Side-chain replacements in a minibinder against malate dehydrogenase

An exposed strand offers a partner backbone hydrogen bonds, but these repay little of the cost of shedding water unless the nearby side chains also fit. At this site on a Parcubacteria group malate dehydrogenase (oxaloacetate-decarboxylating), possibly one domain of the enzyme, such a strand lay among helices mixing nonpolar and charged residues. A 63-residue minibinder had to accommodate both. All structures and binding outcomes here were computed, and none came from an assay.

Target sequence: MNQKSKKILAAFKRQGARIETKARVKLKEKKDFSLWYTPGVGVASLHLAKHPGDARLMSVKKNSVAVVSDGSAVLGLGNIGPYGALPVMEGKALIFKEKAGVDAWPLVLATQDADEIVRVVKAIAPSFGGINLEDIAAPKCFDIETRLINELDGHRRAEML

Starting binder sequence: SEKEEKKKIIKELKKIIEELPPKSGGKHHSAMIFDKSALKNNKDFVIRALMVEVLILIIRLSQ

Folding the sequences together gives this model.
Amino acid sequence: MNQKSKKILAAFKRQGARIETKARVKLKEKKDFSLWYTPGVGVASLHLAKHPGDARLMSVKKNSVAVVSDGSAVLGLGNIGPYGALPVMEGKALIFKEKAGVDAWPLVLATQDADEIVRVVKAIAPSFGGINLEDIAAPKCFDIETRLINELDGHRRAEML
Amino acid sequence: SEKEEKKKIIKELKKIIEELPPKSGGKHHSAMIFDKSALKNNKDFVIRALMVEVLILIIRLSQ
């Protein structure tokens, strides 16, 4: 490994994570827990069970993007798997936050099977306002994209670019 | 109106993304899929996410 690469690697090791979550409310007293957690949160839970469309107003779904990859076509590096994709997806999440104020999270997948990817993304989609499919190899990426557009549209459709 | 301005911005951002090299033609593939209620009722979020998509495409093309 050349000297430039060693310096970059050291920088990543010193930095650790480039993104983190931020609490938007304070939990200083017992009454704060009673409001924002049990039992107060139960009121919000029952409301959203009956009115799932309000998730965009009263939850993280309002401003969240899942940055999804299986690591099969990462940058110019090719198929380097989910851990190889992780720094890149984290970097995109950093750009989402820093340049657009969007709360994005890297979701690298341990599977590269198109059917499994569709199933997993459908299962997690309720928590996000947007799904960003990134660095998934062609031609399967087109199949996955088309299937998600069609299969997510039944109740909480996300629309493609 | 503000709503009409945001619709126009979204249309322009989608046009820019489509006119850049196709996501499918290179080694880097990116697609944004939005919740339908975000597209209808949270256009600020949609715009901010599409701006990042444009930025990332430009960065990747310059490399």

In the starting model, binder residues 30 to 33 formed a strand paired with target residues I131 to L133. The binder's third helix, including F45, R48, V52 and I56, covered a neighboring surface around target V65, F96 and V102. Each variant was made from, and compared with, the parent sequence, meaning the best design up to that point.

S24P+N41L was predicted to be neutral for binding. Binder position 24 made no steady target contact as either residue. Leucine at 41 lay against target R56 as asparagine had, adding a hydrogen bond through its backbone, while binder H29 lost its backbone bond to target D135. These small changes may have offset each other, and neither replacement was kept.

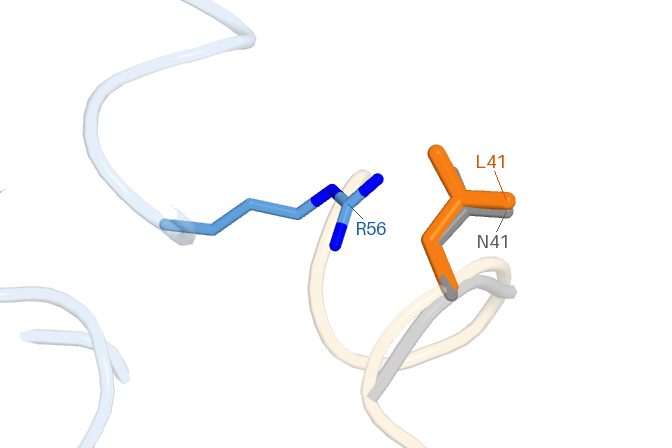
N41L beside target R56, with the old side chain in gray, the new one in orange and target residues in blue. Dashes in these pictures mark polar contacts in a single prediction; the discussion ignores those that don't recur across predictions.

The F34Y+V52F variant was predicted to be a much weaker binder than the parent sequence. It could not be placed confidently on the target, so its contacts were unknown. In the parent, binder F34 sat in a loop and only grazed the target, whereas V52 rested against target F96. An aromatic ring may have been too bulky for the valine's place, although the pair was never separated.

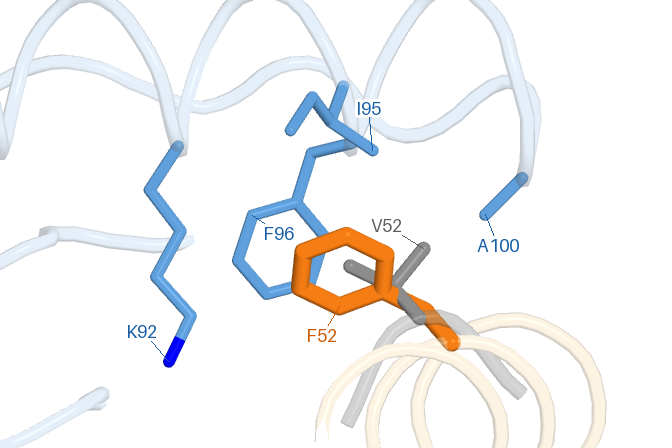
V52F with target K92, I95, F96 and A100.

Predicted binding after F34Y+D35L+F45I deteriorated sharply, again without a reliable model of the complex. Binder D35 had formed a salt bridge with target K61, which leucine could not do. Binder F45 had covered target N63, S64, V65, V102 and G129, and isoleucine, which branches next to the backbone, may have fitted that helical position poorly. The cause remained unresolved.

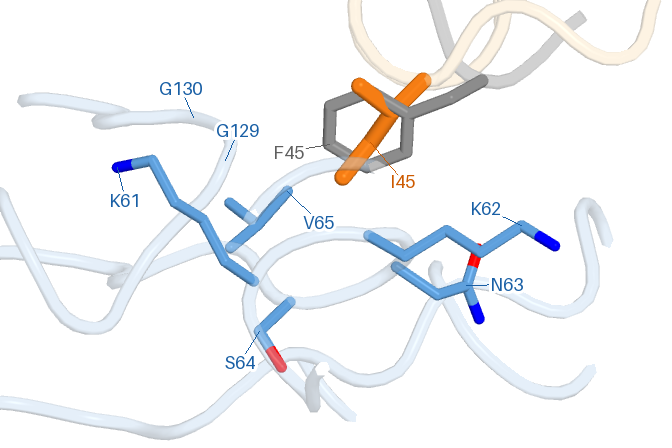
F45I with target residues K61 to V65, G129 and G130.

I33R+L39S+L55K was strongly unfavorable for predicted binding. Binder I33 had nestled among target L133, L148 and I149. Arginine kept the backbone bond to target I131 and formed salt bridges with E145 and D153, but left both leucines. Binder S39 lost a faint contact with target E159, and K55 lay against target K99 as leucine had, bringing like charges together. The new salt bridges probably could not repay the lost nonpolar packing, though the lysine may have added to the cost.

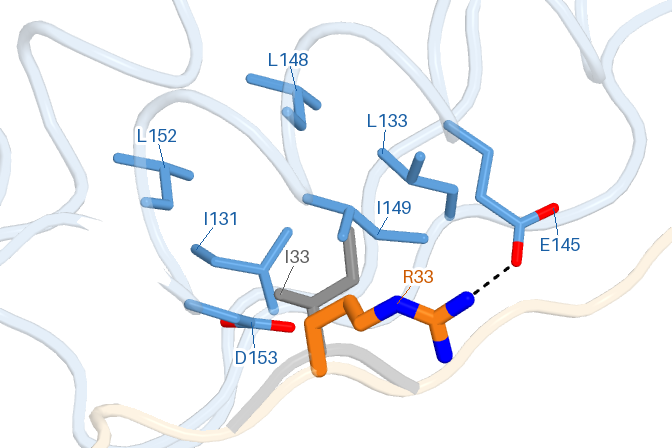
I33R with target L133, E145, L148, I149 and D153.

The H29Y+A49S variant was a stronger predicted binder than the parent sequence. Histidine at binder loop position 29 had touched target C141 and made a backbone bond to D135. Tyrosine did both, extended its packing to target L133 and F142, and hydrogen-bonded to E145 and the backbone of C141. A ring tipped with a hydroxyl seemed well suited to a nonpolar patch with polar partners at its edge. Binder position 49 only brushed the target before and after, making tyrosine the likelier contributor, though it was not tested alone. Both replacements were carried into the new parent sequence.

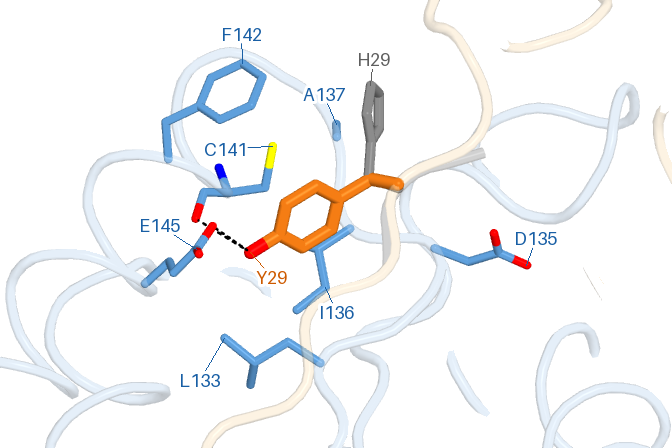
H29Y with target L133, D135, C141, F142 and E145.

Modelled binding after F34L+L50A deteriorated greatly. Yet binder L34 gained a backbone bond to target R156 and packed against A158, and A50 reached target L161, where the parent's leucine had no steady contact. Binder D35 lost its packing against target K61, but the contacts did not explain so large a decline. The original side chains may have supported the binder's own fold.

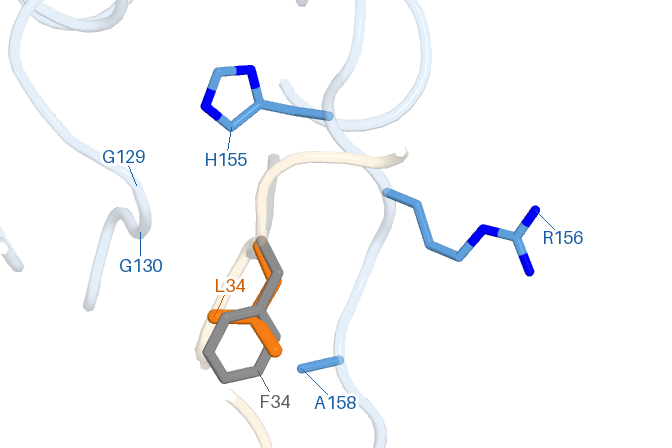
F34L with target G129, G130, H155, R156 and A158.

F34Y+A38F+E53K was predicted to be unfavorable for binding. Binder Y34 remained marginal to the interface, while F38, in the second helix, spread over target R56, K61, K62 and G129, where alanine had hardly touched. Reversing the charge at binder 53 relieved a close approach to the like-charged target E134, but removed the salt bridge to target K92. That loss may have outweighed the added packing.

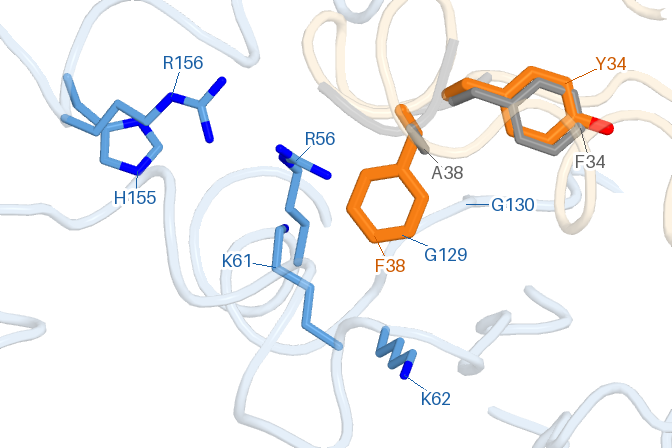
F34Y and A38F with target R56, K61, K62, G129, G130, H155 and R156.

The K36E+R48K variant was about equal to the parent sequence in predicted binding and was not kept. Binder position 36 exchanged its contacts with target G154 for packing on R156. Lysine at binder 48 stayed against target A100 and V102 but lost arginine's hydrogen bonds to N63 and the backbone of A100 and G101. Those bonds appeared dispensable, unless the other replacement compensated.

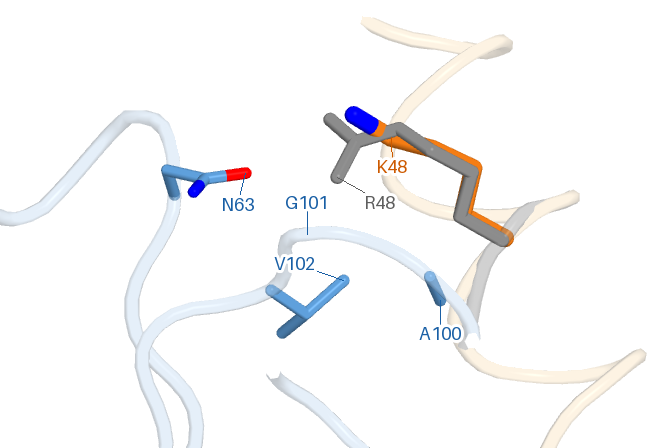
R48K with target N63, A100, G101 and V102.

Binding after I17L+Y29D+F34M was predicted to deteriorate. Binder position 17 had no steady target contact either way, and M34 gained packing on target G130 and A158 and a backbone bond to R156. Aspartate at binder 29, however, gave up the tyrosine's packing and hydrogen bonds, and neighboring S30 lost its bonds to target K92 and N132. A short, negative side chain was probably a poor match for a nonpolar patch flanked by acidic residues.

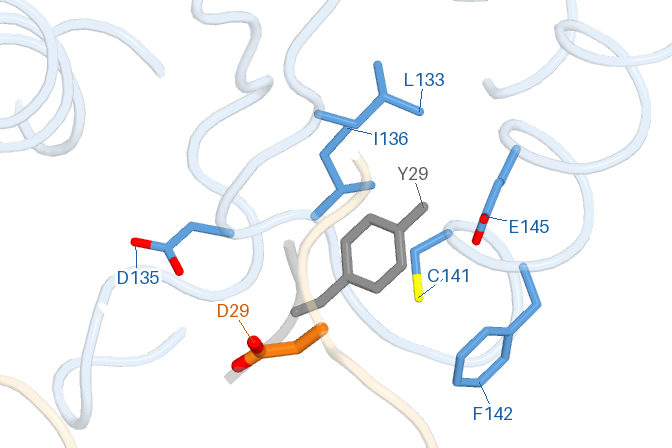
Y29D with target L133, D135, C141, F142 and E145.

D35Y+L50W+R60D was highly unfavorable in the prediction, which yielded no trustworthy binding arrangement. Tyrosine removed the charge that had paired binder D35 with target K61, and tryptophan added bulk at binder 50, which had no steady target contact. Binder R60 had been loosely near target E134, where an aspartate might be repelled. Any of these could have contributed.

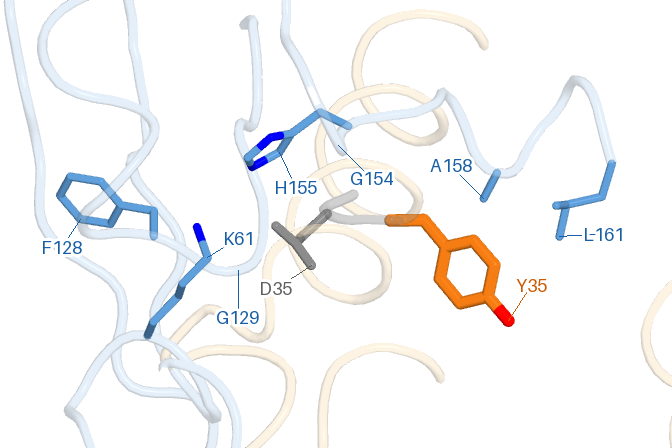
D35Y laid onto the parent's pose, with target K61, G129, G154, H155 and A158.

The I17L+V52D variant was expected to bind far more weakly than the parent sequence, and its position on the target was uncertain. I17L had already appeared in a variant that retained a defined complex, so suspicion fell on binder position 52. Aspartate there would press a charge against target F96, a costly exchange for nonpolar valine.

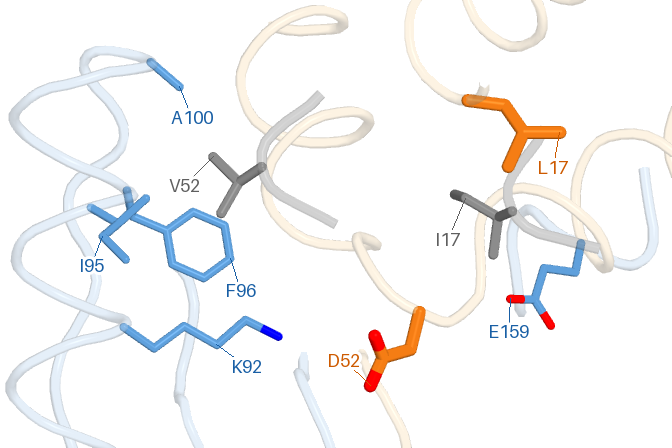
V52D and I17L laid onto the parent's pose, with target K92, I95, F96, A100 and E159.

Computed binding after S30T+I33F+R60F deteriorated. Binder T30 kept the hydrogen bonds to target N132 and E134 but lost the one to K92, and F60 made no steady contact. Binder F33 retained isoleucine's partners and also reached target E145, L152, R156 and R157. Meanwhile, binder Y29, A31 and M32 each lost a contact, suggesting that the larger side chains had unsettled the strand despite touching more of the target.

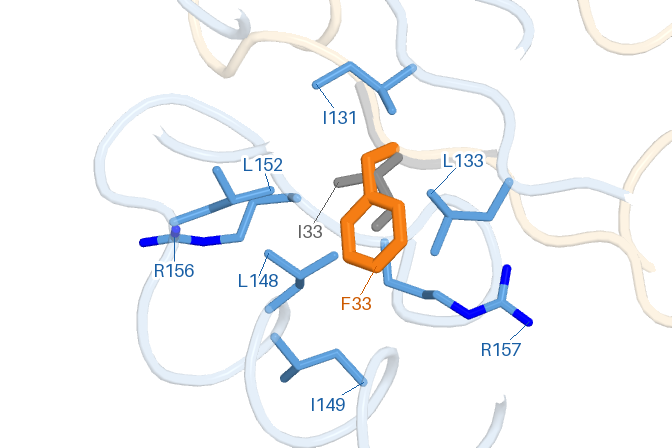
I33F with target I131, L133, L148, I149, L152, R156 and R157.

Y29F+I33N+A38G was unfavorable for modelled binding. Binder F29 packed extensively but, lacking the hydroxyl, made no hydrogen bond to target E145 or the backbone of C141. Binder N33 kept only its backbone bond to target I131, abandoning L133, L148 and I149, and G38 lost a faint contact with target G129. Both the missing hydroxyl and the lost nonpolar packing were plausible causes.

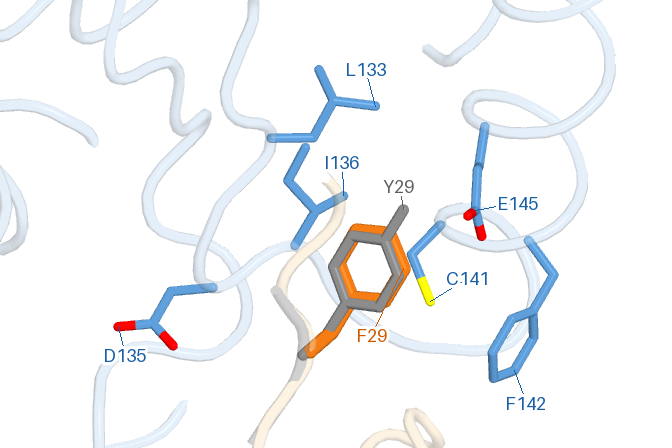
Y29F with target L133, D135, I136, C141, F142 and E145.

The E18N+V52W variant was a far weaker predicted binder than the parent sequence, with no dependable model of the complex. Binder position 18, in the first helix, had no steady contact to lose. Tryptophan at binder 52 probably crowded target F96. Together with the phenylalanine and aspartate variants, this suggested a position intolerant of both bulk and charge.

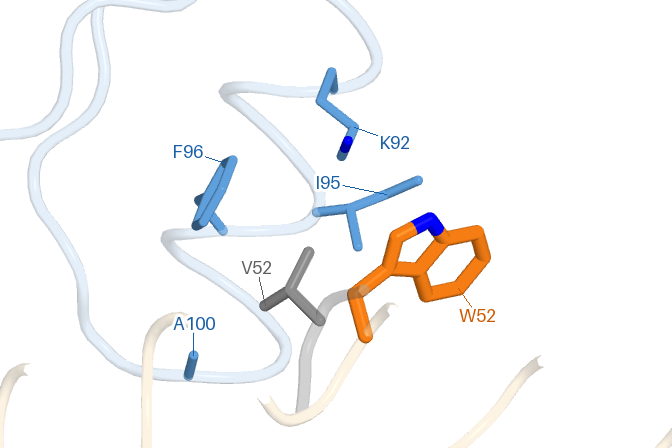
V52W with target K92, I95, F96 and A100.

Predicted binding after A31K+M32L+F45L improved. Binder K31 preserved the strand's backbone bonds and its packing on target E145, and its longer side chain reached M160. Binder L32 stayed on target N132 but traded V65 and I131 for L161. Binder L45 kept target N63, V102 and G129 while releasing S64 and V65. Binder H28 and F34 also gained packing, and D35 lost its salt bridge to target K61, which was evidently not essential. The interface seemed to have resettled toward the target's C-terminal loop, with no single replacement clearly responsible. All three entered the parent sequence.

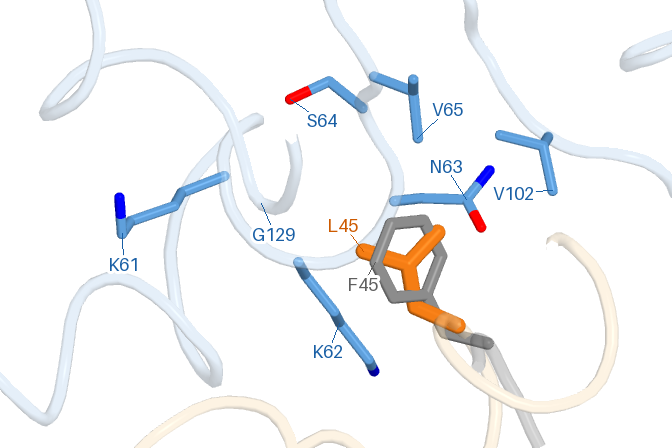
F45L with target residues K61 to V65, V102 and G129.

K31L+L32V+L55F was predicted to be very unfavorable for binding. The strand's backbone bonds survived, but the shorter side chains at binder 31 and 32 no longer reached target M160 and L161. Binder Y29 also lost its contact with target I136 and its bond to the backbone of C141. Binder F55 added target I95 to its contact with K99. The lost reach offered a likely explanation, although the added bulk at 55 could not be excluded.

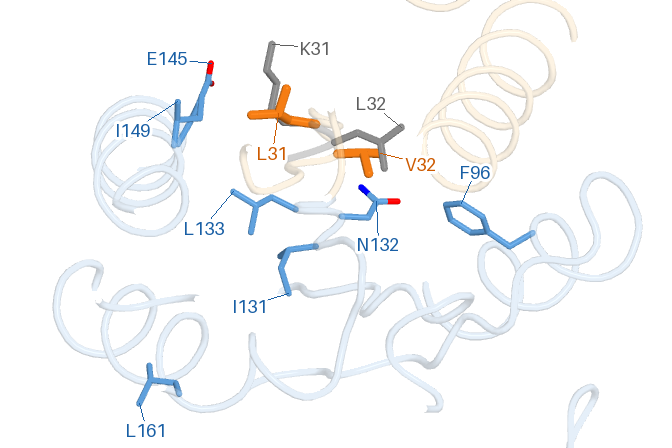
K31L and L32V with target F96, I131, N132, L133, E145, I149 and L161.

The best design overall carried H29Y+A31K+M32L+F45L+A49S. It was predicted to bind far better than the starting binder, and its interface was modelled with confidence.

Final binder sequence: SEKEEKKKIIKELKKIIEELPPKSGGKHYSKLIFDKSALKNNKDLVIRSLMVEVLILIIRLSQ

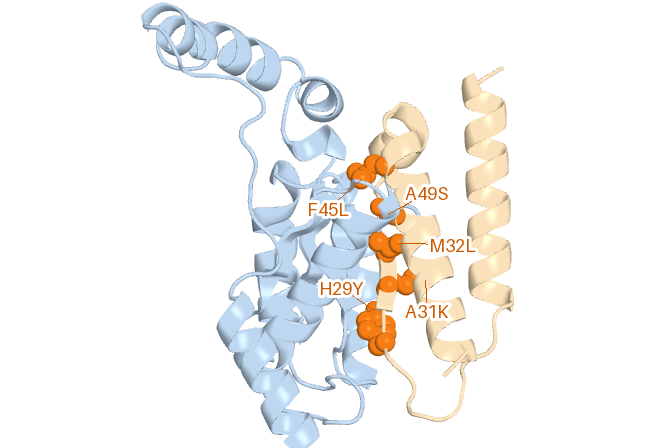
The final complex, with the target in pale blue, the binder in pale orange and side chains that differ from the start as orange spheres.

The predictions favored a binder strand paired with target I131 to L133 and anchored by well-fitted side chains, though replacements always came in groups and individual preferences remained inferences. Binder position 29 did best with tyrosine, packing near target C141 and hydrogen-bonding to E145. Serine at 30 satisfied target K92, N132 and E134, lysine and leucine at 31 and 32 reached target M160 and L161, and isoleucine at 33 fitted among target L133, L148 and I149. In the binder's third helix, the models favored leucine at 45 against target V102, a small nonpolar valine at 52 against target F96, and glutamate at 53 paired with target K92. They disfavored variants with bulk or charge at 52, polar or aromatic residues at 33, shorter side chains at 31 and 32, or replacements of binder F34, L50 or L55. Extra contacts or salt bridges were not in themselves a reliable route to better predicted binding.